The target was the phosphocarrier protein HPr from Bacillota. The binder, an antibody Fv, was modelled against a mostly helical site where hydrophobic side chains sat among polar ones.

Target sequence: MNNMNKMKIRLNATADVQEFVRAAEKCDFDIDIQYDSTIVDAKSILGIFSLGLAKIFTVNCHGENAEFVDAIQKFAVA

Starting Fv: VH: QVQLVQSGAEVKKPGASVKVSCKASGYTPDLNVIHWVRQAPGQGLEWMGYIIFELGYTKYNEKFKGKATMTSDTSASTAYMELSSLRSDDTAVYYCARLDIKRRVFPYWGQGTTVTVSS VL: DIVMTQSPSTLSASVGDRVTITCKASQSIGTWLAWYQQKPGKAPKLLISDASSLESGVPSRFSGSGSGTEFTLTISSLQPDDFATYFCQQGAQEPTTFGQGTKLEIK

Backbone model:
């Protein structure tokens, strides 16, 4: 069972990044996105673009929002 | 080589609008993120917002929401910033600058566009 | 927003002097700090990125140091071309913010 506070995702296109950021912006808690040792604000579209496309990211939510989890499931990795 | 060329100086009356252009040349494979920064006479640099050129995605400094409108025209390789309802305290030099996304710095700046608002 | 505070606001110096300009951040920014030089009527020019990395074509008399909340720009031997206003900028957190500037004047 996946931890609702940590999910692994892949964003393959710029449209995926926009959709992800838009979903994250609706949350009233902090969300981190991590690649390797680098952590950025998941609500920062420029931060995510700085990490690159088509990489496996870890998403860490500092709260709970079922709508956000549902919205990003399409990006989930296995 | 990246180069940003801005439109020329403008003199406007209070209540008017102005549209500043920023033409980008030099191809890059990455997204072009164009920031707008103003500098009032004798003052420092004040961030206004950015546009992701290829996507039309904008983010504004809250202070300039309703004042500034940023757009892009990919076919013309040009970003625009329109200032509405001009006041005398909108008098400034307006710069466009291209963000280096990975380093989070501005290695490329336009030459600046002076907008003067006076009666 | 992260507030960047520069000191001094104005610095008078002579050719050949060693000068140091300080930039303080209101919270940790790691090494996400850049320095710019601006001459009257000109756009800012990037000098240093990542706190200490010198940009191509920038004279080696310029150096940067620091991490976290406190950073310095040093000019080891001031030249006539160096009289300008200097700004720091943080890229750690949106929105990016600039220091208020330090004007370096000829004594």
């Amino acid at each position: 069972m996946n931890n609702m506070n940590k999910m692994k995702i892949r964003l393959n296109a710029t449209a995926d990044v926009q959709e992800f950021v838009r979903a994250a912006e609706k949350c009233d808690f902090d969300i981190d996105i991590q690649y390797d040792s680098t952590i950025v604000d998941a609500k920062s579209i420029l931060g995510i673009f700085s990490l690159g496309l088509a990489k496996i990211f870890t998403v860490n939510c500092h709260g709970e929002n079922a709508e956000f989890v549902d919205a990003i499931q399409k990006f989930a990795v296995a | 080589q990246v180069q940003l060329v801005q439109s020329g100086a403008e003199v406007k009356k209070p209540g008017a609008s102005v549209k500043v252009s920023c033409k980008a040349s030099g191809y890059t494979p990455d997204l072009n993120v164009i920031h707008w920064v103003r500098q009032a006479p004798g003052q420092g640099l004040e961030w206004m917002g950015y546009i992701i050129f290829e996507l039309g995605y904008t983010k504004y400094n809250e202070k300039f929401k309703g004042k500034a409108t940023m757009t892009s025209d990919t076919s013309a390789s040009t970003a625009y910033m329109e200032l509405s309802s001009l006041r005398s305290d909108d008098t400034a030099v307006y710069y466009c600058a291209r963000l280096d996304i990975k380093r989070r710095v501005f290695p490329y700046w336009g030459q600046g566009t002076t907008v003067t608002v006076s009666s | 927003d992260i507030v960047m505070t520069q000191s001094p606001s104005t610095l008078s110096a002579s050719v050949g002097d060693r000068v140091t300009i300080t930039c303080k951040a209101s919270q940790s920014i790691g090494t996400w700090l850049a320095w710019y030089q601006q001459k009257p009527g000109k756009a800012p020019k990037l000098l240093i990125s990542d706190a200490s990395s010198l940009e191509s074509g920038v004279p080696s008399r310029f150096s940067g140091s620091g991490s976290g909340t406190e950073f310095t720009l040093t000019i080891s031997s001031l030249q006539p071309d160096d009289f300008a206003t200097y700004f720091c900028q943080q890229g750690a957190q949106e929105p990016t913010t600039f220091g208020q500037g330090t004007k370096l004047e000829i004594k």

Residues are numbered sequentially along each chain, not by an antibody scheme. At the start, heavy-chain V33, Y50 and I52 lay against target L46, with I52 also reaching I45 and F49. Heavy-chain L31, L55 and I101 surrounded target F49 and touched T14, Q18 and S50, respectively. Heavy-chain Y57 rested on target I45 and hydrogen-bonded to E25, while light-chain E94 rested on target L46 and hydrogen-bonded to S44.

All structures and shifts in binding were computed, and none was checked by experiment. Each design was built on and compared with the best one so far, called the template.

## Design 1: heavy-chain 35, 50, 57 and light-chain 94

Heavy-chain H35G, Y50R and Y57F with light-chain E94H ranked far worse than the starting template. No reliable pose emerged, so any cause is inferred. Phenylalanine lacks the hydroxyl that had bonded to target E25, arginine brought a charge to a position beside target L46, and histidine replaced the partner of target S44.

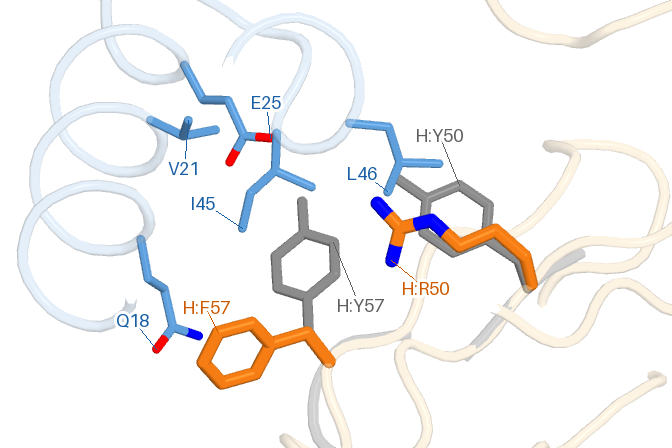
Heavy-chain Y57F and Y50R are shown with old side chains in gray, new ones in orange, and target residues including E25, I45 and L46 in blue. Here and below, any dashes link polar atoms that lie close in one sampled model; the text goes by what most predictions agree on, which may be fewer bonds.

## Design 2: heavy-chain 31, 50, 101 and light-chain 94

Combining heavy-chain L31Y, Y50F and I101F with light-chain E94A gave a design that ranked far worse. It could not be placed confidently on the target. Rings at heavy-chain 31 and 101 may have crowded target F49, and an alanine side chain cannot hydrogen-bond to target S44.

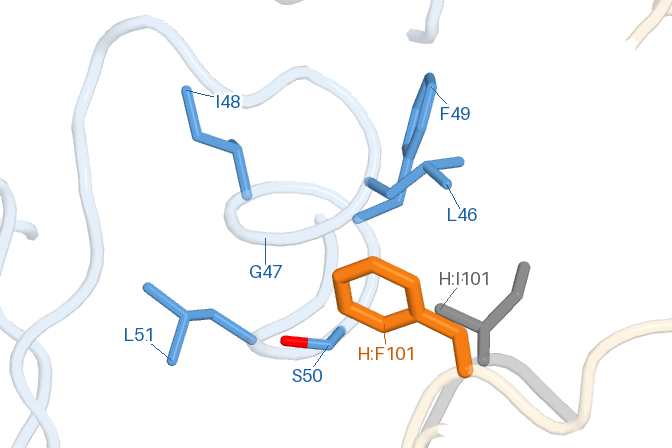
Heavy-chain I101F is laid onto the template's pose beside target L46 through L51.

## Design 3: heavy-chain 33, 57 and light-chain 94

With heavy-chain V33I and Y57I and light-chain E94T, the design ranked worse. Heavy-chain I33 still met target L46, but I57 traded the E25 hydrogen bond and I45 packing for contact with Q18. Light-chain T94 made no lasting contact. Losing the polar links to target E25 and S44 plausibly explained the drop.

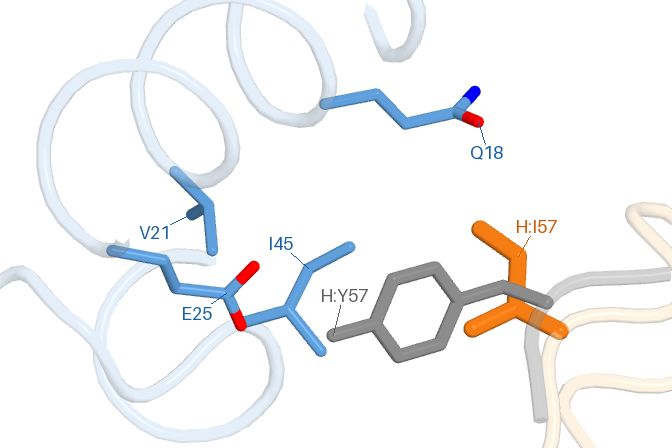
Heavy-chain Y57I appears with target Q18, V21, E25 and I45.

## Design 4: heavy-chain 35, 50, 55, 57

Heavy-chain H35D, Y50R, L55Y and Y57L together ranked worse. The pose was uncertain, leaving the new contacts unknown. Charged side chains near hydrophobic target L46 may have been costly to bury, and leucine could not supply the tyrosine's hydrogen bond to target E25.

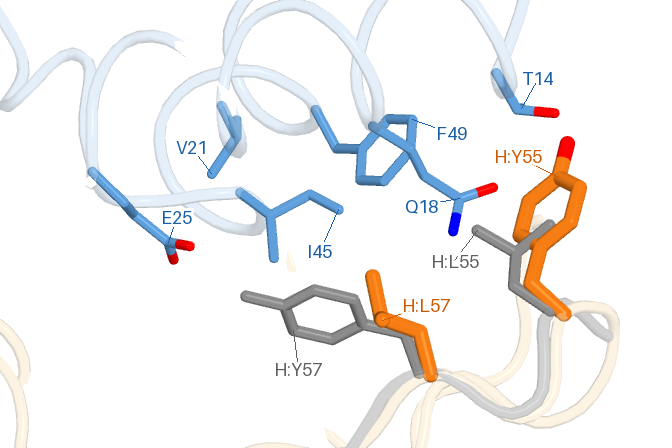
Heavy-chain L55Y and Y57L are overlaid on the template's pose near target Q18, E25, I45 and F49.

## Design 5: heavy-chain 52, 55, 57, 101

This design carried heavy-chain I52G, L55I, Y57H and I101L, and it ranked far worse. No dependable complex was predicted. Glycine removed a side chain that had spanned target I45, L46 and F49, possibly leaving a cavity, although the other mutations could have contributed.

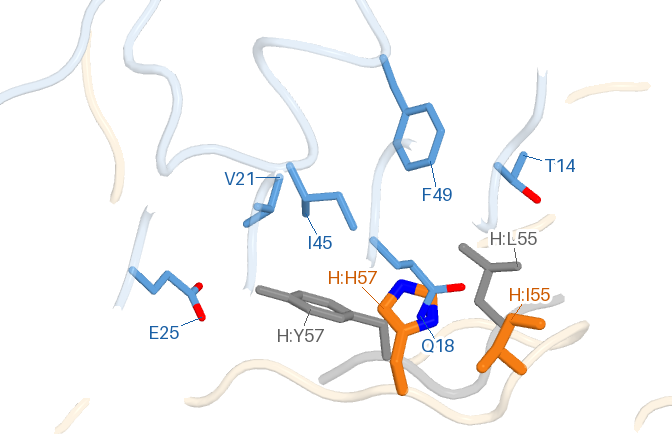
Heavy-chain L55I and Y57H are placed on the template's pose with target Q18, E25, I45 and F49.

## Design 6: heavy-chain 99

The single mutation heavy-chain L99F ranked better. Leucine had only grazed target L46, whereas phenylalanine packed against it, suggesting that the larger ring filled spare hydrophobic space. Elsewhere, heavy-chain Y50 gained contact with target I45, and heavy-chain L31 lost target T14. This design became the template.

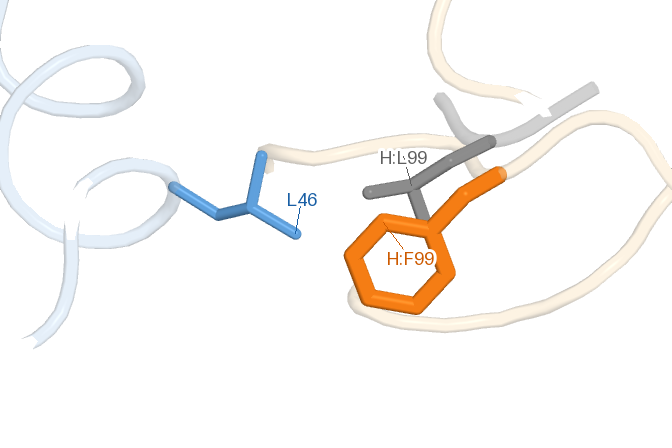
Heavy-chain L99F is drawn beside target L46.

## Design 7: light-chain 94

On its own, light-chain E94Y ranked far worse than the new template. Glutamate had hydrogen-bonded to target S44, and the tyrosine variant had no trustworthy pose. A carboxylate is a good acceptor for a serine, and a bulky ring probably could not reproduce that geometry.

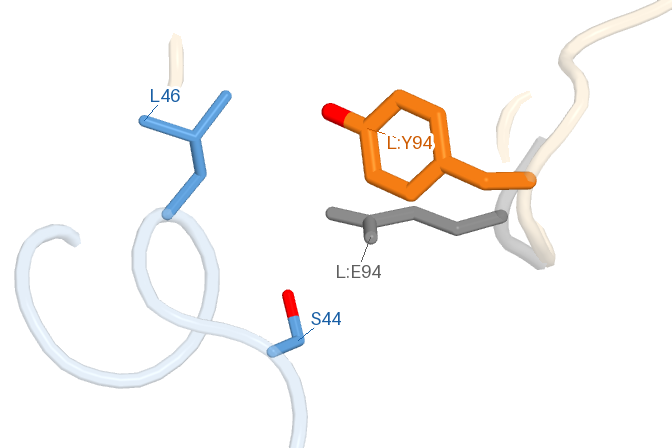
Light-chain E94Y appears with target S44 and L46.

## Design 8: heavy-chain 31, 55, 102, 104

Heavy-chain L31V, L55I, K102D and R104I ranked far worse as a set. In the template, heavy-chain L31 and L55 touched target F49, K102 hydrogen-bonded to the backbone of target S50, and R104 brushed target V40. The new pose was unresolved. Aspartate cannot stand in for lysine as a donor, and the β-branched replacements may have fitted poorly around F49.

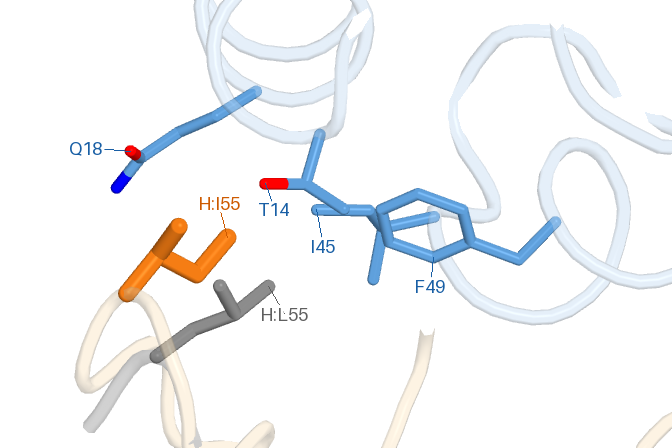
Heavy-chain L55I is shown among target T14, Q18, I45 and F49.

## Design 9: heavy-chain 55, 57, 101

After heavy-chain L55F, Y57L and I101Y, the design ranked far worse. Its placement was too uncertain to read contacts from. As in design 2, rings replaced aliphatic side chains bordering target F49 and may have crowded it. The hydroxyl that had bonded to target E25 was also gone.

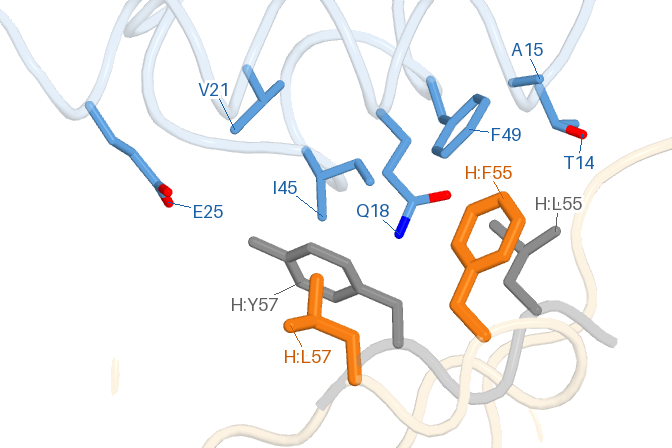
Heavy-chain L55F and Y57L appear near target T14, Q18, E25, I45 and F49.

## Design 10: heavy-chain 35

Heavy-chain H35Y left the ranking about the same. Histidine and tyrosine each only skimmed target L46, so the larger ring apparently added little. The template kept histidine.

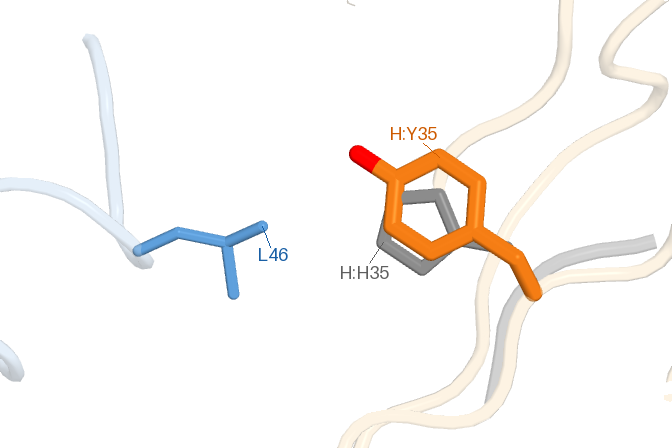
Heavy-chain H35Y is drawn with target L46.

## Design 11: heavy-chain 32, 99 and light-chain 94

Heavy-chain N32S and F99M plus light-chain E94D ranked worse. Neither residue at heavy-chain 32 held a steady contact, and light-chain D94 preserved the hydrogen bond to target S44. The clearest loss, and a plausible cause, was at heavy-chain 99, where methionine scarcely reached target L46.

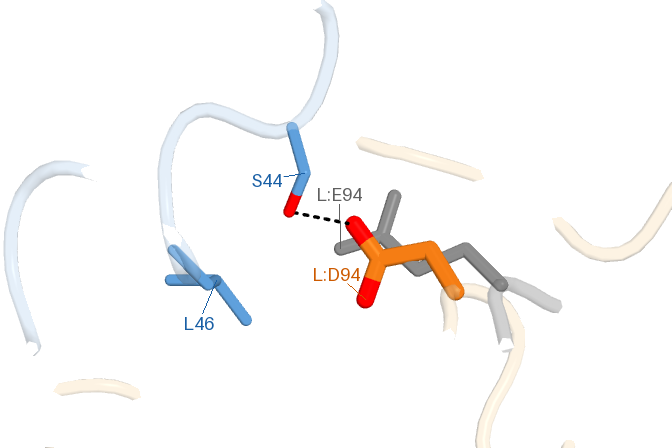
Light-chain E94D is shown beside target S44 and L46.

## Design 12: heavy-chain 50

With heavy-chain Y50F alone, the design ranked about level with the template. Both rings lay against target I45 and L46, which suggests that the ring mattered here and the hydroxyl was dispensable. Tyrosine was retained.

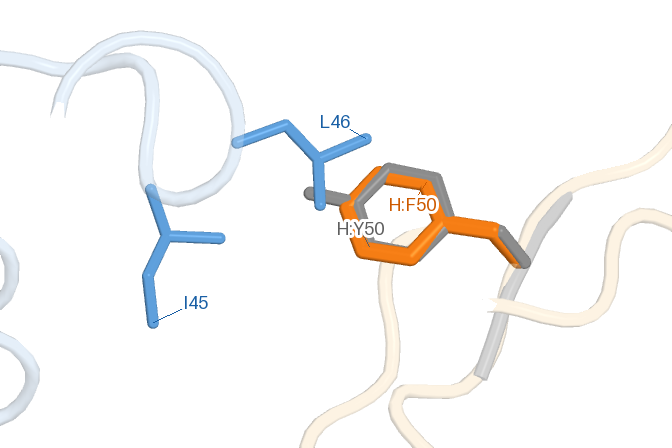
Heavy-chain Y50F appears with target I45 and L46.

## Design 13: methionine at heavy-chain 99

Tested by itself, heavy-chain F99M ranked worse. Packing against target L46 dwindled to a glancing touch, and heavy-chain I101 lost contact with target F49. Flexible methionine presumably filled the space less well than a rigid ring, which could also account for design 11.

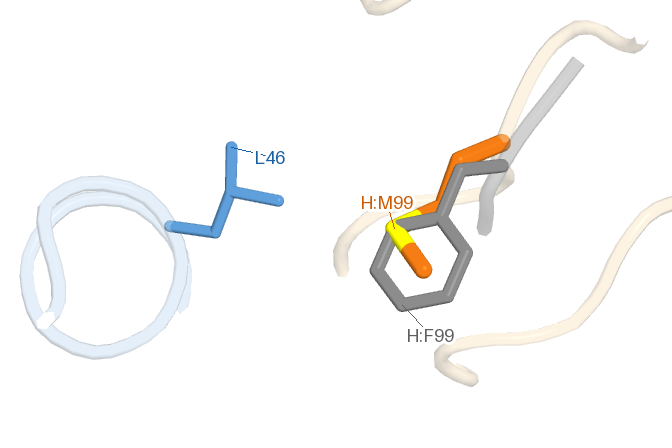
Heavy-chain F99M is shown next to target L46.

## Design 14: glutamate at heavy-chain 99

Heavy-chain F99E ranked far worse. Glutamate hardly met target L46, and heavy-chain K102 lost its hydrogen bond to the target S50 backbone, though heavy-chain R104 gained one to S50. Methionine had given up similar packing at less cost, so placing a charge in hydrophobic surroundings probably added a penalty.

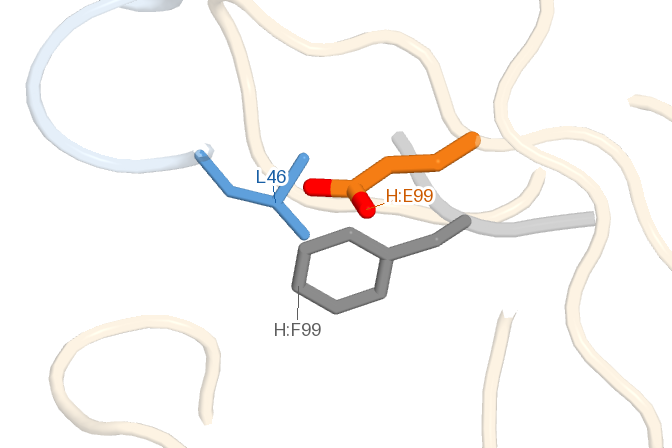
Heavy-chain F99E is drawn near target L46.

## Design 15: heavy-chain 52, 55, 100 and light-chain 94

The combination of heavy-chain I52L, L55I and D100E with light-chain E94D ranked worse. Heavy-chain L52 kept the same partners, E100 stayed free of steady contact, and light-chain D94 both bonded to and packed against target S44. Heavy-chain I55, however, merely brushed target Q18, where leucine had covered T14, Q18 and F49. That loss may have contributed, as may the broken bond between heavy-chain K102 and the target S50 backbone.

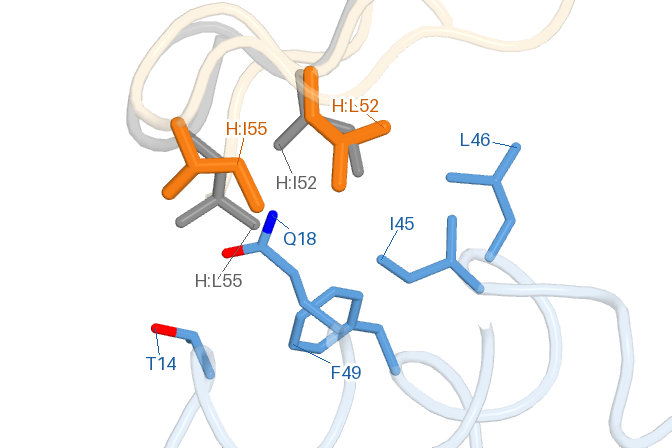
Heavy-chain I52L and L55I appear with target T14, Q18, I45, L46 and F49.

## Design 16: heavy-chain 30, 31, 57, 99

Heavy-chain D30E, L31P, Y57W and F99L together ranked better. Tryptophan gave up the hydrogen bond to target E25 but spread across Q18, V21, R22, E25 and I45. Its broad ring can cover the carbon stems of polar side chains as well as hydrophobic residues. Heavy-chain P31 kept target F49 and added T14, which heavy-chain E30 also grazed.

These gains apparently outweighed the return to heavy-chain L99, which loosened contact with target L46, and the loss of target I45 by heavy-chain Y50. No mutation could be credited individually, and all four passed into the new template.

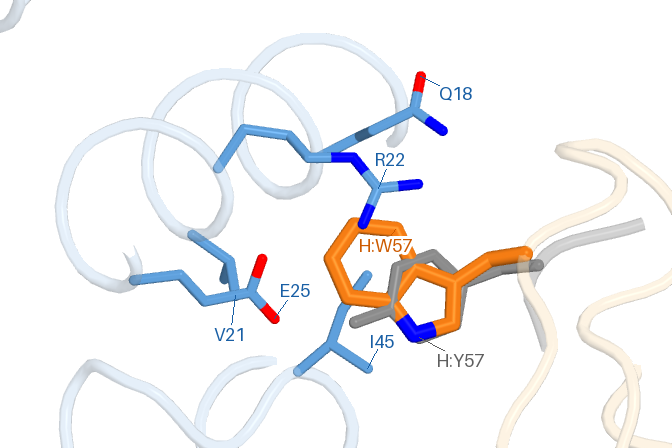
Heavy-chain Y57W is shown with target Q18, V21, R22, E25 and I45.

## Design 17: heavy-chain 32, 52 and light-chain 92

With heavy-chain N32L and I52V and light-chain A92G, the design ranked better. The mutated residues' own contacts did not explain this: heavy-chain 32 and light-chain 92 had no steady ones before or after, and valine kept target F49 while releasing I45 and L46.

Nearby, heavy-chain Y50 regained target I45, L99 settled against target L46, and E54 formed a hydrogen bond to target T14, although L55 lost target F49. The loops may have reseated slightly. The design became the template with all three mutations.

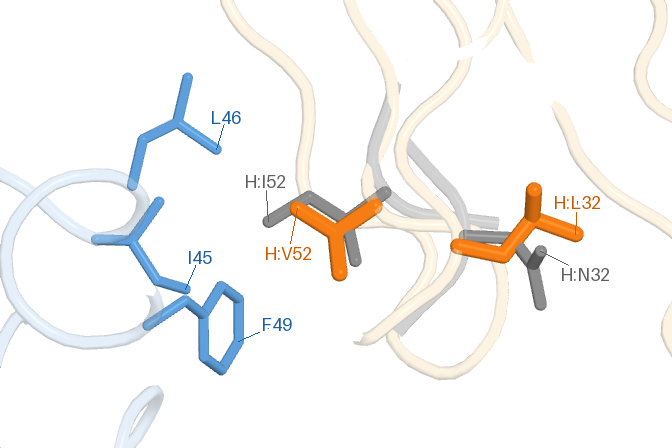
Heavy-chain I52V and N32L are drawn with target I45, L46 and F49.

## Design 18: heavy-chain 52, 57 and light-chain 94

Heavy-chain V52L and W57Y with light-chain E94D ranked far worse. Tyrosine restored the hydrogen bond to target E25 and kept Q18 and I45, but no longer covered V21 or R22. Heavy-chain L52 still met target F49, and light-chain D94 still bonded to target S44. Heavy-chain L55 regained target F49, while heavy-chain P31 lost target T14. The smaller ring was a plausible cause, though the other two mutations had also appeared in designs that ranked worse.

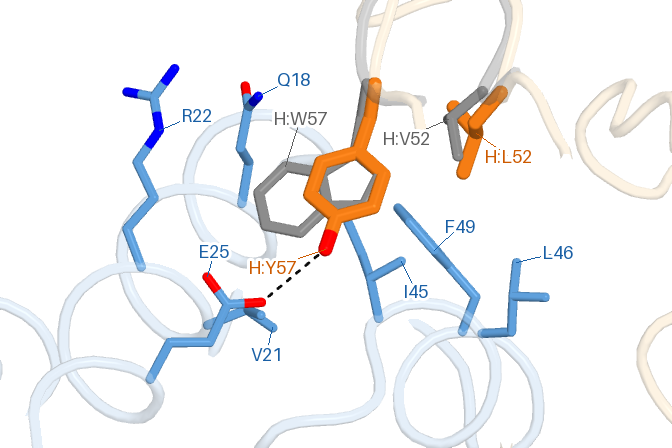
Heavy-chain W57Y and V52L appear with target Q18, V21, R22, E25, I45 and F49.

## The resulting Fv

Design 17 was the best overall and ranked far better than the start, with a confidently predicted interface. It carried heavy-chain D30E, L31P, N32L, I52V and Y57W, and light-chain A92G.

Final Fv: VH: QVQLVQSGAEVKKPGASVKVSCKASGYTPEPLVIHWVRQAPGQGLEWMGYIVFELGWTKYNEKFKGKATMTSDTSASTAYMELSSLRSDDTAVYYCARLDIKRRVFPYWGQGTTVTVSS VL: DIVMTQSPSTLSASVGDRVTITCKASQSIGTWLAWYQQKPGKAPKLLISDASSLESGVPSRFSGSGSGTEFTLTISSLQPDDFATYFCQQGGQEPTTFGQGTKLEIK

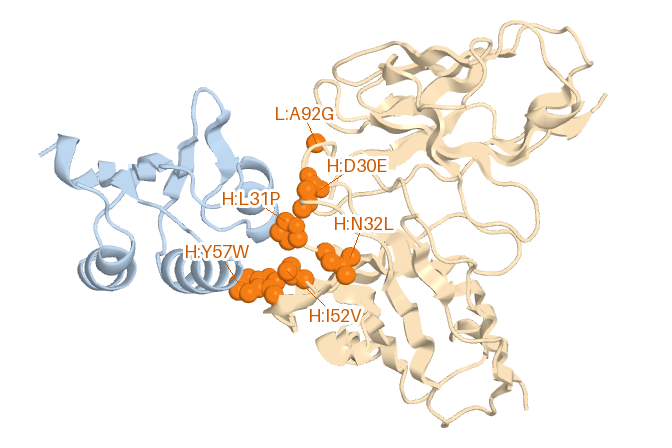
The whole final complex shows the target in pale blue and the binder in pale orange, with side chains that differ from the start as orange spheres.

## What the predictions favored

The predictions favored hydrophobic cover over target I45, L46 and F49. On the heavy chain, V33, an aromatic ring at 50 (tyrosine or phenylalanine) and a hydrophobic residue at 99 enclosed target L46. Phenylalanine led the single-mutation comparisons at 99, although the best design carried leucine. Non-aromatic heavy-chain P31, V52 and I101 bordered target F49.

Along the neighboring helix, the best design placed a broad tryptophan at heavy-chain 57 and kept leucine at 55 against target T14 and Q18. Glutamates supplied hydrogen bonds, from light-chain E94 to target S44 and from heavy-chain E54 to target T14.

The clearest things to avoid were glutamate or methionine at heavy-chain 99 and tyrosine at light-chain 94, each tested alone. Combined mutations argued less directly against any other replacement of light-chain E94, even aspartate, and on the heavy chain against arginine at 50, glycine or leucine at 52, isoleucine at 55, and aromatic rings at 31, 55 or 101.